Q: The target is a putative bacterial pre-16S rRNA nuclease, with this sequence: MNILGVDYGKNKIGLAWLQTSLDIILPFGLVIEKTREEQLRKLAKIIKEENIDKIVFGWPITLEDMTENKNTERIKKFAEDLYKLTNKEFEFVDERLTTAEARNMEGDASLDEKSAMLILKTFLDVK

The starting design is a 64-residue minibinder: SEMEREMEREMARALAEVRELFPREVEEKGGFSEEEVARILAENEQKVRRGVRRRYEGLKKAAQ

Backbone model:
Amino acid sequence: MNILGVDYGKNKIGLAWLQTSLDIILPFGLVIEKTREEQLRKLAKIIKEENIDKIVFGWPITLEDMTENKNTERIKKFAEDLYKLTNKEFEFVDERLTTAEARNMEGDASLDEKSAMLILKTFLDVK
Amino acid sequence: SEMEREMEREMARALAEVRELFPREVEEKGGFSEEEVARILAENEQKVRRGVRRRYEGLKKAAQ
């Protein structure tokens, strides 16, 4: 099973890939497009070409003291539109990992890819 | 160009890491034939290559 982790941002989307047979998480590149429509089209193409079975997004839904209403709604709408294009199930995980934790990760991957890897790690730890 | 050389260096490091990691993880899980290990490694190496290329395509766009 191939699972795509997505760190959604307005202009930058970080990607990570999980193959559940081995529980290995790898950075998987960036999507940088100026329009939402281009982001959706690019991701839909990646999902098809890479045989992705499921998508995992992060958001801060379990933090009692914090709400990112604008970002949460934008991410939710984006995920719904991506589902309409791909018919691939998606889910959200609590993004408890901070930008500071991603910055402390070793390796050549971009910060956005490292954030997506942490999203997948959270998903894997819950399962 | 310099960006292309940097990408190739990062590509080489990423591939070396996968080549070290995957046999270890496959051994821990068990139940894979040598042919299955080779296929899994080759498949994952190709995904690593595409991931690194996609990163650098993104970095190039971000610099514009």
């Amino acid at each position: 099973m191939n699972i795509l982790g997505v760190d959604y941002g307005k202009n930058k989307i970080g990607l990570a890939w999980l193959q559940t047979s081995l529980d290995i998480i790898l950075p998987f590149g960036l999507v940088i497009e100026k329009t939402r429509e281009e982001q959706l089209r690019k991701l839909a193409k990646i999902i098809k070409e890479e045989n992705i079975d499921k998508i995992v997004f992060g958001w801060p839904i379990t933090l009692e003291d914090m709400t990112e209403n604008k970002n949460t709604e934008r991410i939710k709408k984006f995920a719904e539109d991506l589902y309409k294009l791909t018919n691939k199930e998606f889910e959200f995980v609590d993004e408890r990992l901070t930008t500071a934790e991603a910055r402390n990760m070793e390796g050549d991957a971009s910060l956005d890819e490292k954030s997506a890897m942490l999203i997948l790690k959270t998903f894997l730890d819950v399962k | 160009s310099e960006m292309e050389r940097e990408m190739e260096r990062e590509m080489a490091r990423a591939l070396a890491e996968v080549r070290e990691l995957f046999p270890r993880e496959v051994e821990e899980k068990g139940g894979f034939s040598e042919e299955e290990v080779a296929r899994i490694l080759a498949e994952n190496e190709q995904k690593v290559r595409r991931g690194v290329r996609r990163r650098y395509e993104g970095l190039k766009k971000a610099a514009q």

What is the site like?

A: It centers on strands displaying the target's hydrophobic Trp17, Ile24, Leu26 and Phe28, with Leu22 on an adjoining loop. Around them lie the target's acidic Asp23, Glu50, Asp108 and Glu113. The binder lays two helices across this surface. All structures and outcomes here are computed, and none is measured.

Q: What does Glu25Gly + Arg54Ala do to the binder?

A: It makes a far poorer predicted binder. At the start, Glu25 rests on the target's Ile24, while Arg54 hydrogen-bonds to the backbone of the target's Phe28, touches its Gly29 and Ile46, and forms a salt bridge with its Glu50. With both side chains cut back, the binder cannot be placed reliably. Losing the arginine probably matters, though glycine could also loosen the first helix.

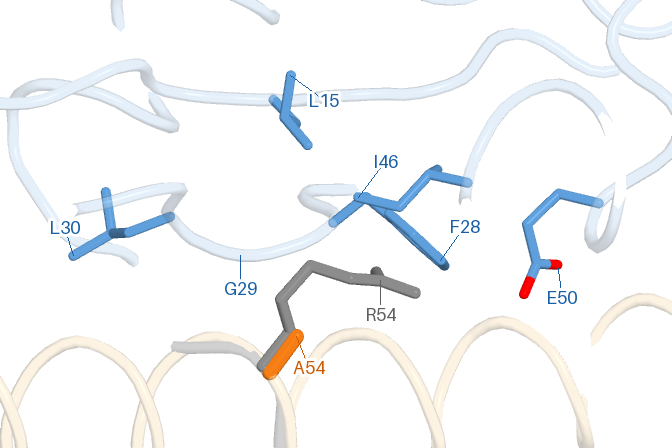
Arg54Ala near the target's Phe28, Ile46 and Glu50, with the old side chain gray, the new one orange and target residues blue. Dashes in these pictures mark polar contacts in a single prediction; the discussion ignores those that don't recur across predictions.

Q: And Leu21Phe + Arg54Tyr + Arg55Tyr + Leu59Trp?

A: By the model, this is far less likely to bind than the start. The two leucines meet the target's Ile24 and Leu30, and the arginines pair with its Glu50 and Glu113. The aromatic version has no dependable placement, so lost charge and added bulk both remain possible causes.

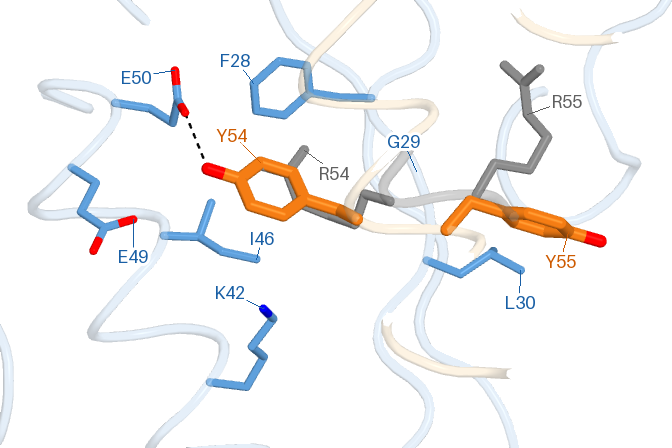
Arg54Tyr + Arg55Tyr, shown with the target's Phe28, Leu30, Ile46 and Glu50.

Q: What about Glu25Arg alone?

A: That gives a better predicted binder, which becomes the best design so far. Arginine keeps the contact with the target's Ile24, reaches its Leu22, and hydrogen-bonds to the backbone of its Leu22 and Asp23. A long hydrogen-bond donor seems to suit this acidic edge better than glutamate does.

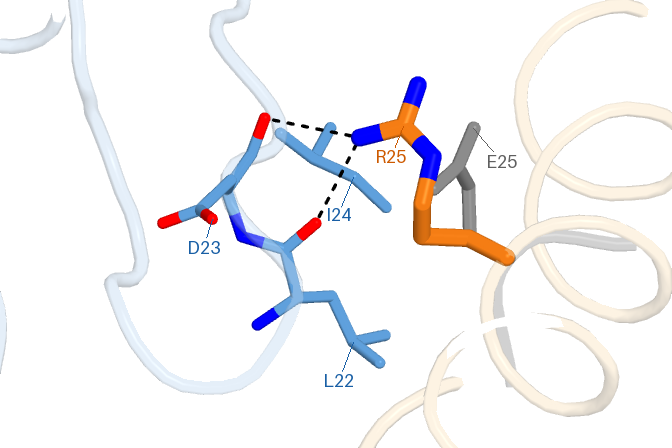
Glu25Arg beside the target's Leu22, Asp23 and Ile24.

Q: With Arg25 in place, how does Gly51Leu fare?

A: It is a much poorer predicted binder, so glycine stays. Gly51 just grazes the target's Phe28, Gly29 and Glu113, and with leucine the binder's position becomes uncertain. The second helix probably passes too close here to fit a large side chain.

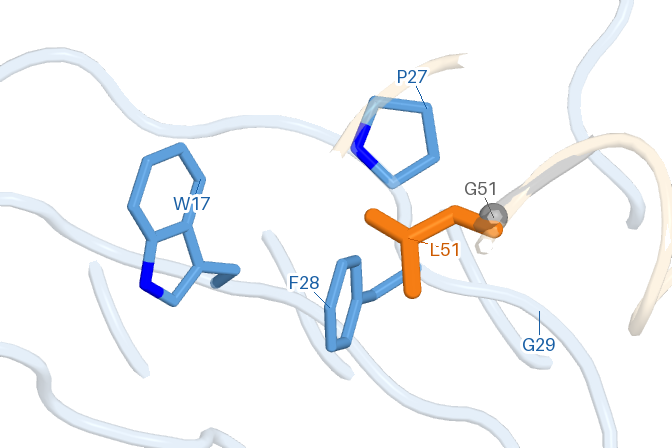
Gly51Leu, laid onto the earlier design's pose, with the target's Trp17, Pro27, Phe28 and Gly29.

Q: What happens with Glu10Tyr?

A: The model rates it less likely to bind, and it is dropped. Glu10 sits against the target's Asp108, a like charge. Tyrosine removes that repulsion and touches the target's Asp108 and Ala109, so the contacts do not explain the decline.

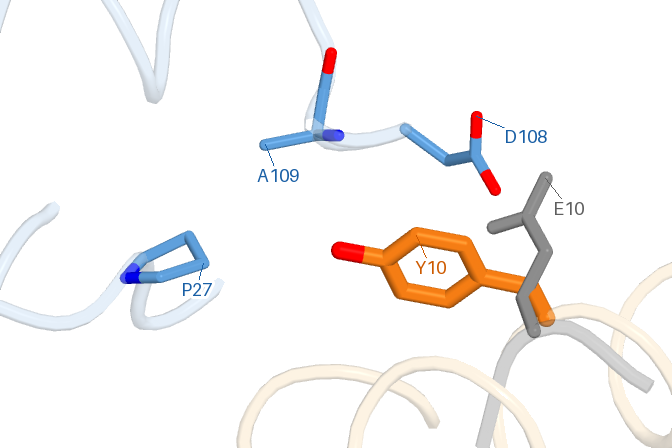
Glu10Tyr near the target's Asp108 and Ala109.

Q: How about Lys47Arg + Tyr56Phe?

A: This pair is more likely to bind, by the model, and both carry forward. Like lysine, Arg47 lies on the target's Trp17 and Phe28 and pairs with its Glu50, though it loses a hydrogen bond to that residue's backbone. Binder position 56 has no consistent target contact either way. The contacts offer no clear reason, and neither substitution can take sole credit.

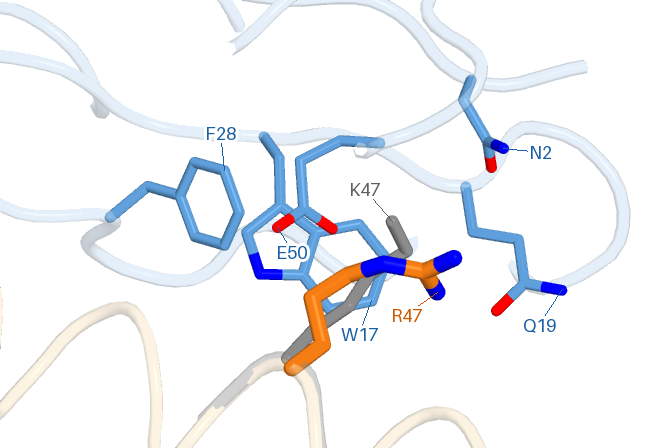
Lys47Arg with the target's Trp17, Phe28 and Glu50.

Q: And Phe22Gln + Lys29Tyr?

A: The result is a poorer predicted binder and is set aside. The binder's Phe22 nestles among the target's Trp17, Leu22, Ile24 and Leu26, of which glutamine reaches only Ile24. Tyr29 replaces a salt bridge to the target's Asp23 with a hydrogen bond. Less hydrophobic coverage, the lost charge pair, or both may be responsible.

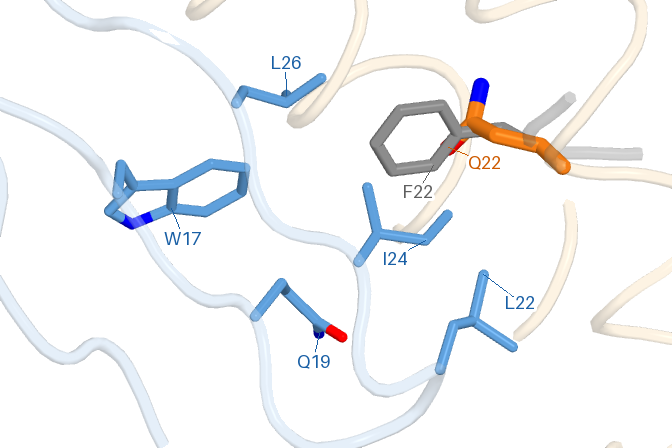
Phe22Gln among the target's Trp17, Leu22, Ile24 and Leu26.

Q: What does Arg13Asn do?

A: Predicted binding is about unchanged, and Arg13 stays. Its salt bridge with the target's Asp108 becomes a hydrogen bond, suggesting that a neutral polar partner is enough there.

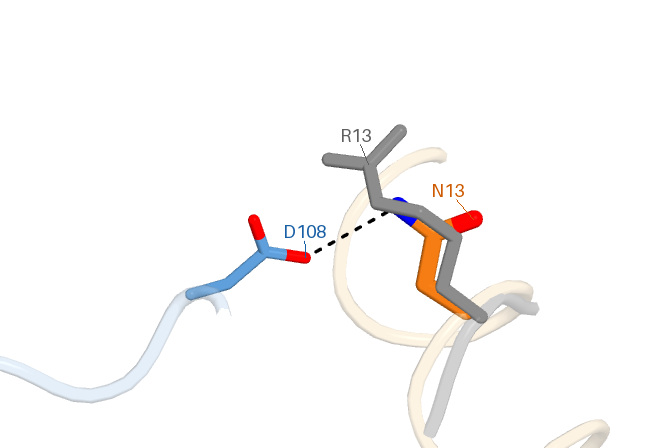
Arg13Asn opposite the target's Asp108.

Q: How does Ala14Glu + Ile40Leu compare?

A: It is about as likely to bind, by the model, and is not adopted. Where alanine makes no lasting contact, Glu14 brings a like charge near the target's Asp108. Ile40 only brushes the target's Leu22, and leucine brushes its Gln19 too. Elsewhere, the binder's Val48 gains contact with the target's Leu26 as the binder's Phe22 loses it, so gains and losses may cancel.

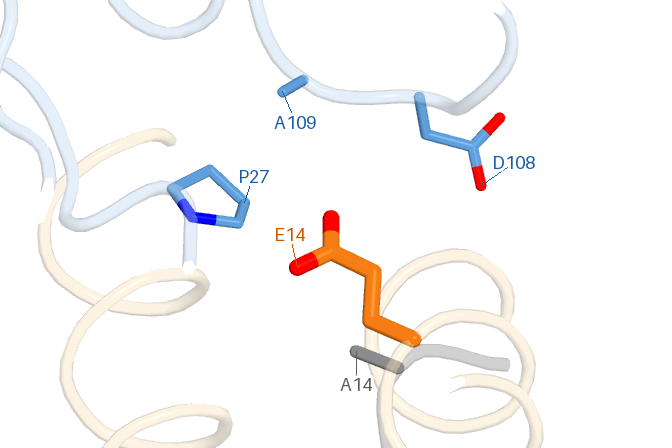
Ala14Glu near the target's Pro27, Asp108 and Ala109.

Q: What about Asn44Phe + Arg54Tyr?

A: This is a comparable predicted binder, so the best design so far stands. Phe44 gives up a hydrogen bond to the target's Gln19 but spreads across its Trp17, Gln19, Leu22 and Ile24. Tyr54 loses arginine's salt bridge and backbone bond, yet lies against the target's Phe28 and Ile46 and hydrogen-bonds to its Glu50. Either tyrosine is adequate here or Phe44 compensates for it.

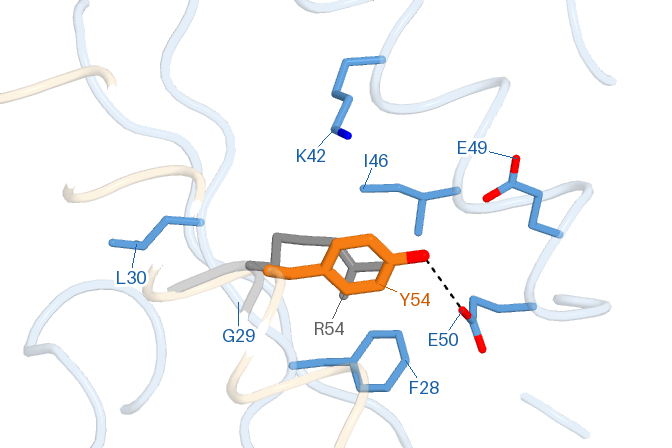
Arg54Tyr with the target's Phe28, Ile46 and Glu50.

Q: And Glu10Gln + Ala14Glu + Arg47Lys + Arg50His?

A: Together they make a better predicted binder, and all four are kept. Gln10 removes a negative charge beside the target's Asp108, while Glu14 adds one. Lys47 regains the hydrogen bond to the backbone of the target's Glu50, and the binder's His50 hydrogen-bonds to that glutamate in place of a salt bridge. The binder's Glu43 and Val48 also settle onto the target's Trp17 and Leu26, respectively. Broader coverage of the strands may help, but no single substitution is isolated.

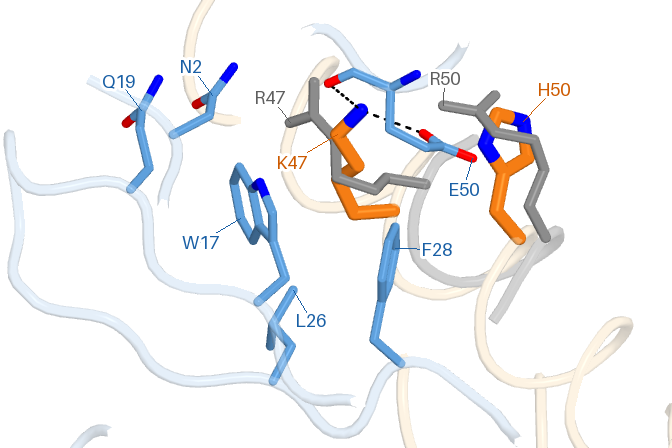
Arg47Lys + Arg50His beside the target's Trp17, Phe28 and Glu50.

Q: From there, what does Arg13His do?

A: The model finds it about equally likely to bind, so Arg13 remains. Histidine trades the salt bridge with the target's Asp108 for a hydrogen bond, and the binder's Arg9 takes over the charge pairing, which may cushion the change.

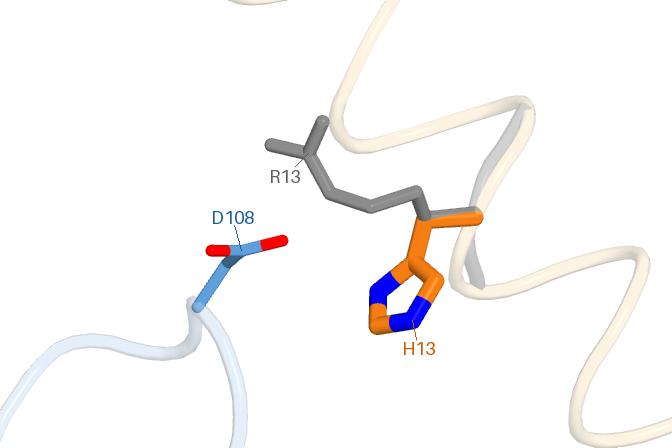
Arg13His next to the target's Asp108.

Q: How does Val18Met + Asn44Ile + Ala62Leu fare?

A: It is more likely to bind, by the model, and becomes the best design so far. Val18 only skims the target's Leu26, whereas methionine lies against its Ile24 and Leu26. Ile44 keeps asparagine's contact with the target's Trp17, now with a nonpolar side chain. Leu62 reaches the target's Lys12 and Ile32, where alanine hardly meets Ile32. Fuller hydrophobic contact plausibly explains the joint gain.

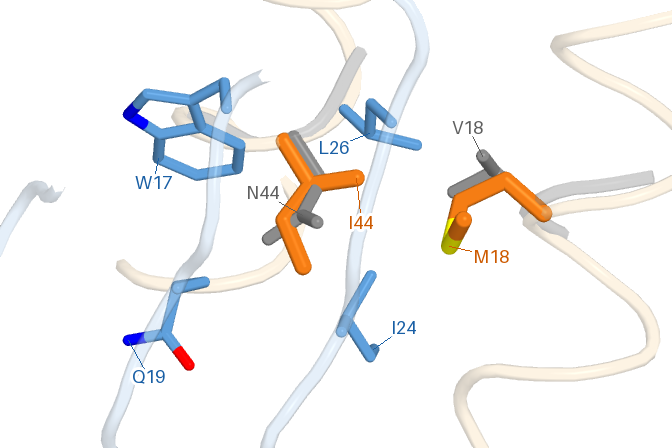
Val18Met + Asn44Ile with the target's Trp17, Gln19, Ile24 and Leu26.

Q: What about Phe32Leu + Lys47Asn?

A: Predicted binding stays about level, and neither is kept. Leu32 retains contact with the target's Leu22 but not its Ser21. Asn47 still touches the target's Trp17 and Phe28 but loses the bonds to its Glu50, which suggests those bonds are dispensable in this design.

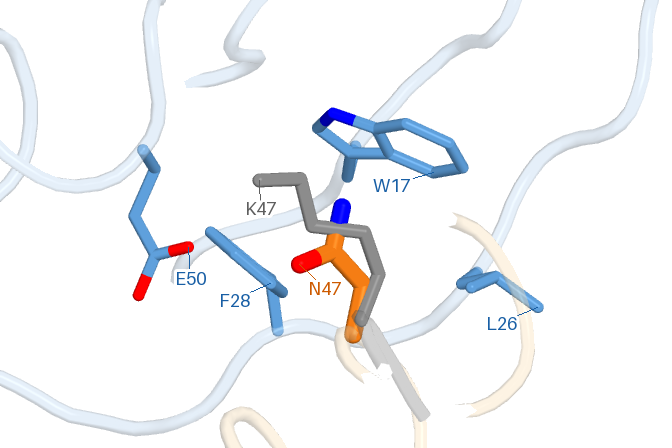
Lys47Asn near the target's Trp17, Phe28 and Glu50.

Q: And Phe32Ser + Arg54Leu + Gly58Ile?

A: That is a far poorer predicted binder and goes no further. Ser32 lets go of the target's Ser21 and Leu22. Leu54 touches the target's Phe28 but cannot supply arginine's backbone hydrogen bond or salt bridge. Ile58 sits against the target's Leu30 and Ile32, which glycine scarcely reaches, while the binder's Lys61 and Leu62 lose contacts nearby. Any of the three could contribute.

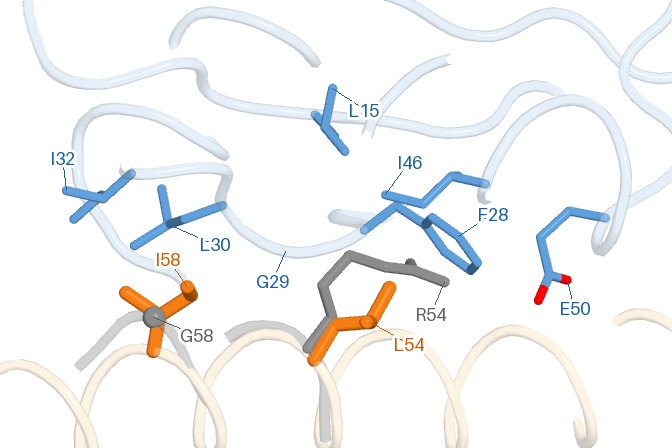
Arg54Leu + Gly58Ile with the target's Phe28, Leu30, Ile32 and Glu50.

Q: What does Ile40Leu do by itself?

A: The design becomes much less likely to bind, by the model, so isoleucine stays. Ile40 now rests on the target's Gln19, and with leucine no trustworthy arrangement emerges. The same substitution is tolerated alongside Ala14Glu in an earlier design, so its effect seems to depend on its surroundings. The contacts do not explain the size of the drop.

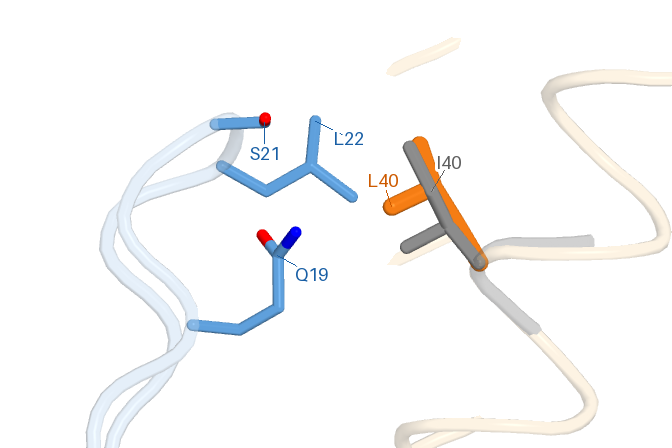
Ile40Leu, laid onto the earlier design's pose, near the target's Gln19, Ser21 and Leu22.

Q: Which design is best overall?

A: The one carrying Glu10Gln + Ala14Glu + Val18Met + Glu25Arg + Asn44Ile + Arg50His + Tyr56Phe + Ala62Leu. It is a far better predicted binder than the start, with a confidently modelled interface. Its sequence is: SEMEREMERQMARELAEMRELFPRRVEEKGGFSEEEVARILAEIEQKVRHGVRRRFEGLKKLAQ

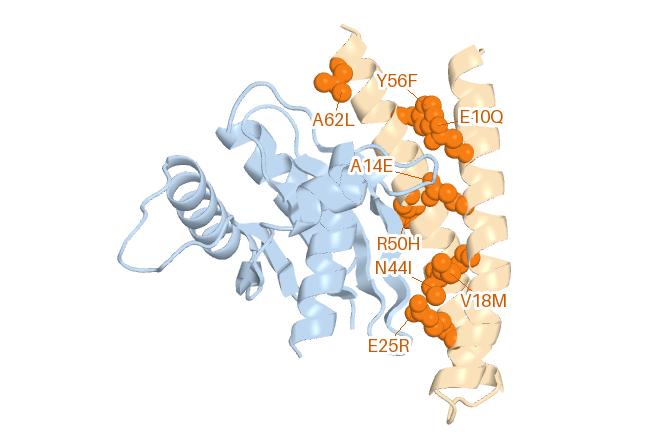
The whole final complex, with the target pale blue, the binder pale orange and side chains that differ from the start as orange spheres.

Q: So what does this target want from a binder?

A: The predictions favor nonpolar cover for the target's Trp17, Leu22, Ile24, Leu26 and Phe28, supplied by the binder's Met18, Phe22, Val26, Phe32, Ile44, Val48 and the stem of Lys47. The binder's Leu62 extends that cover to the target's Ile32.

Around this patch, they favor long hydrogen-bond donors. The clearest case is the binder's Arg25, bonding to the target's backbone. Position 54 seems to need a side chain that can bond to the target's Glu50: arginine, or perhaps tyrosine alongside Phe44. The binder's Lys29 and Arg55 pair with the target's Asp23 and Glu113, though neither is tested alone, while charge appears optional at binder positions 13, 47 and 50.

The predictions argue against bulk at the binder's Gly51, tyrosine at position 10 and, in the final design, leucine at position 40. They also disfavor combinations that turn Phe22 or Phe32 polar or leave position 54 without a polar group.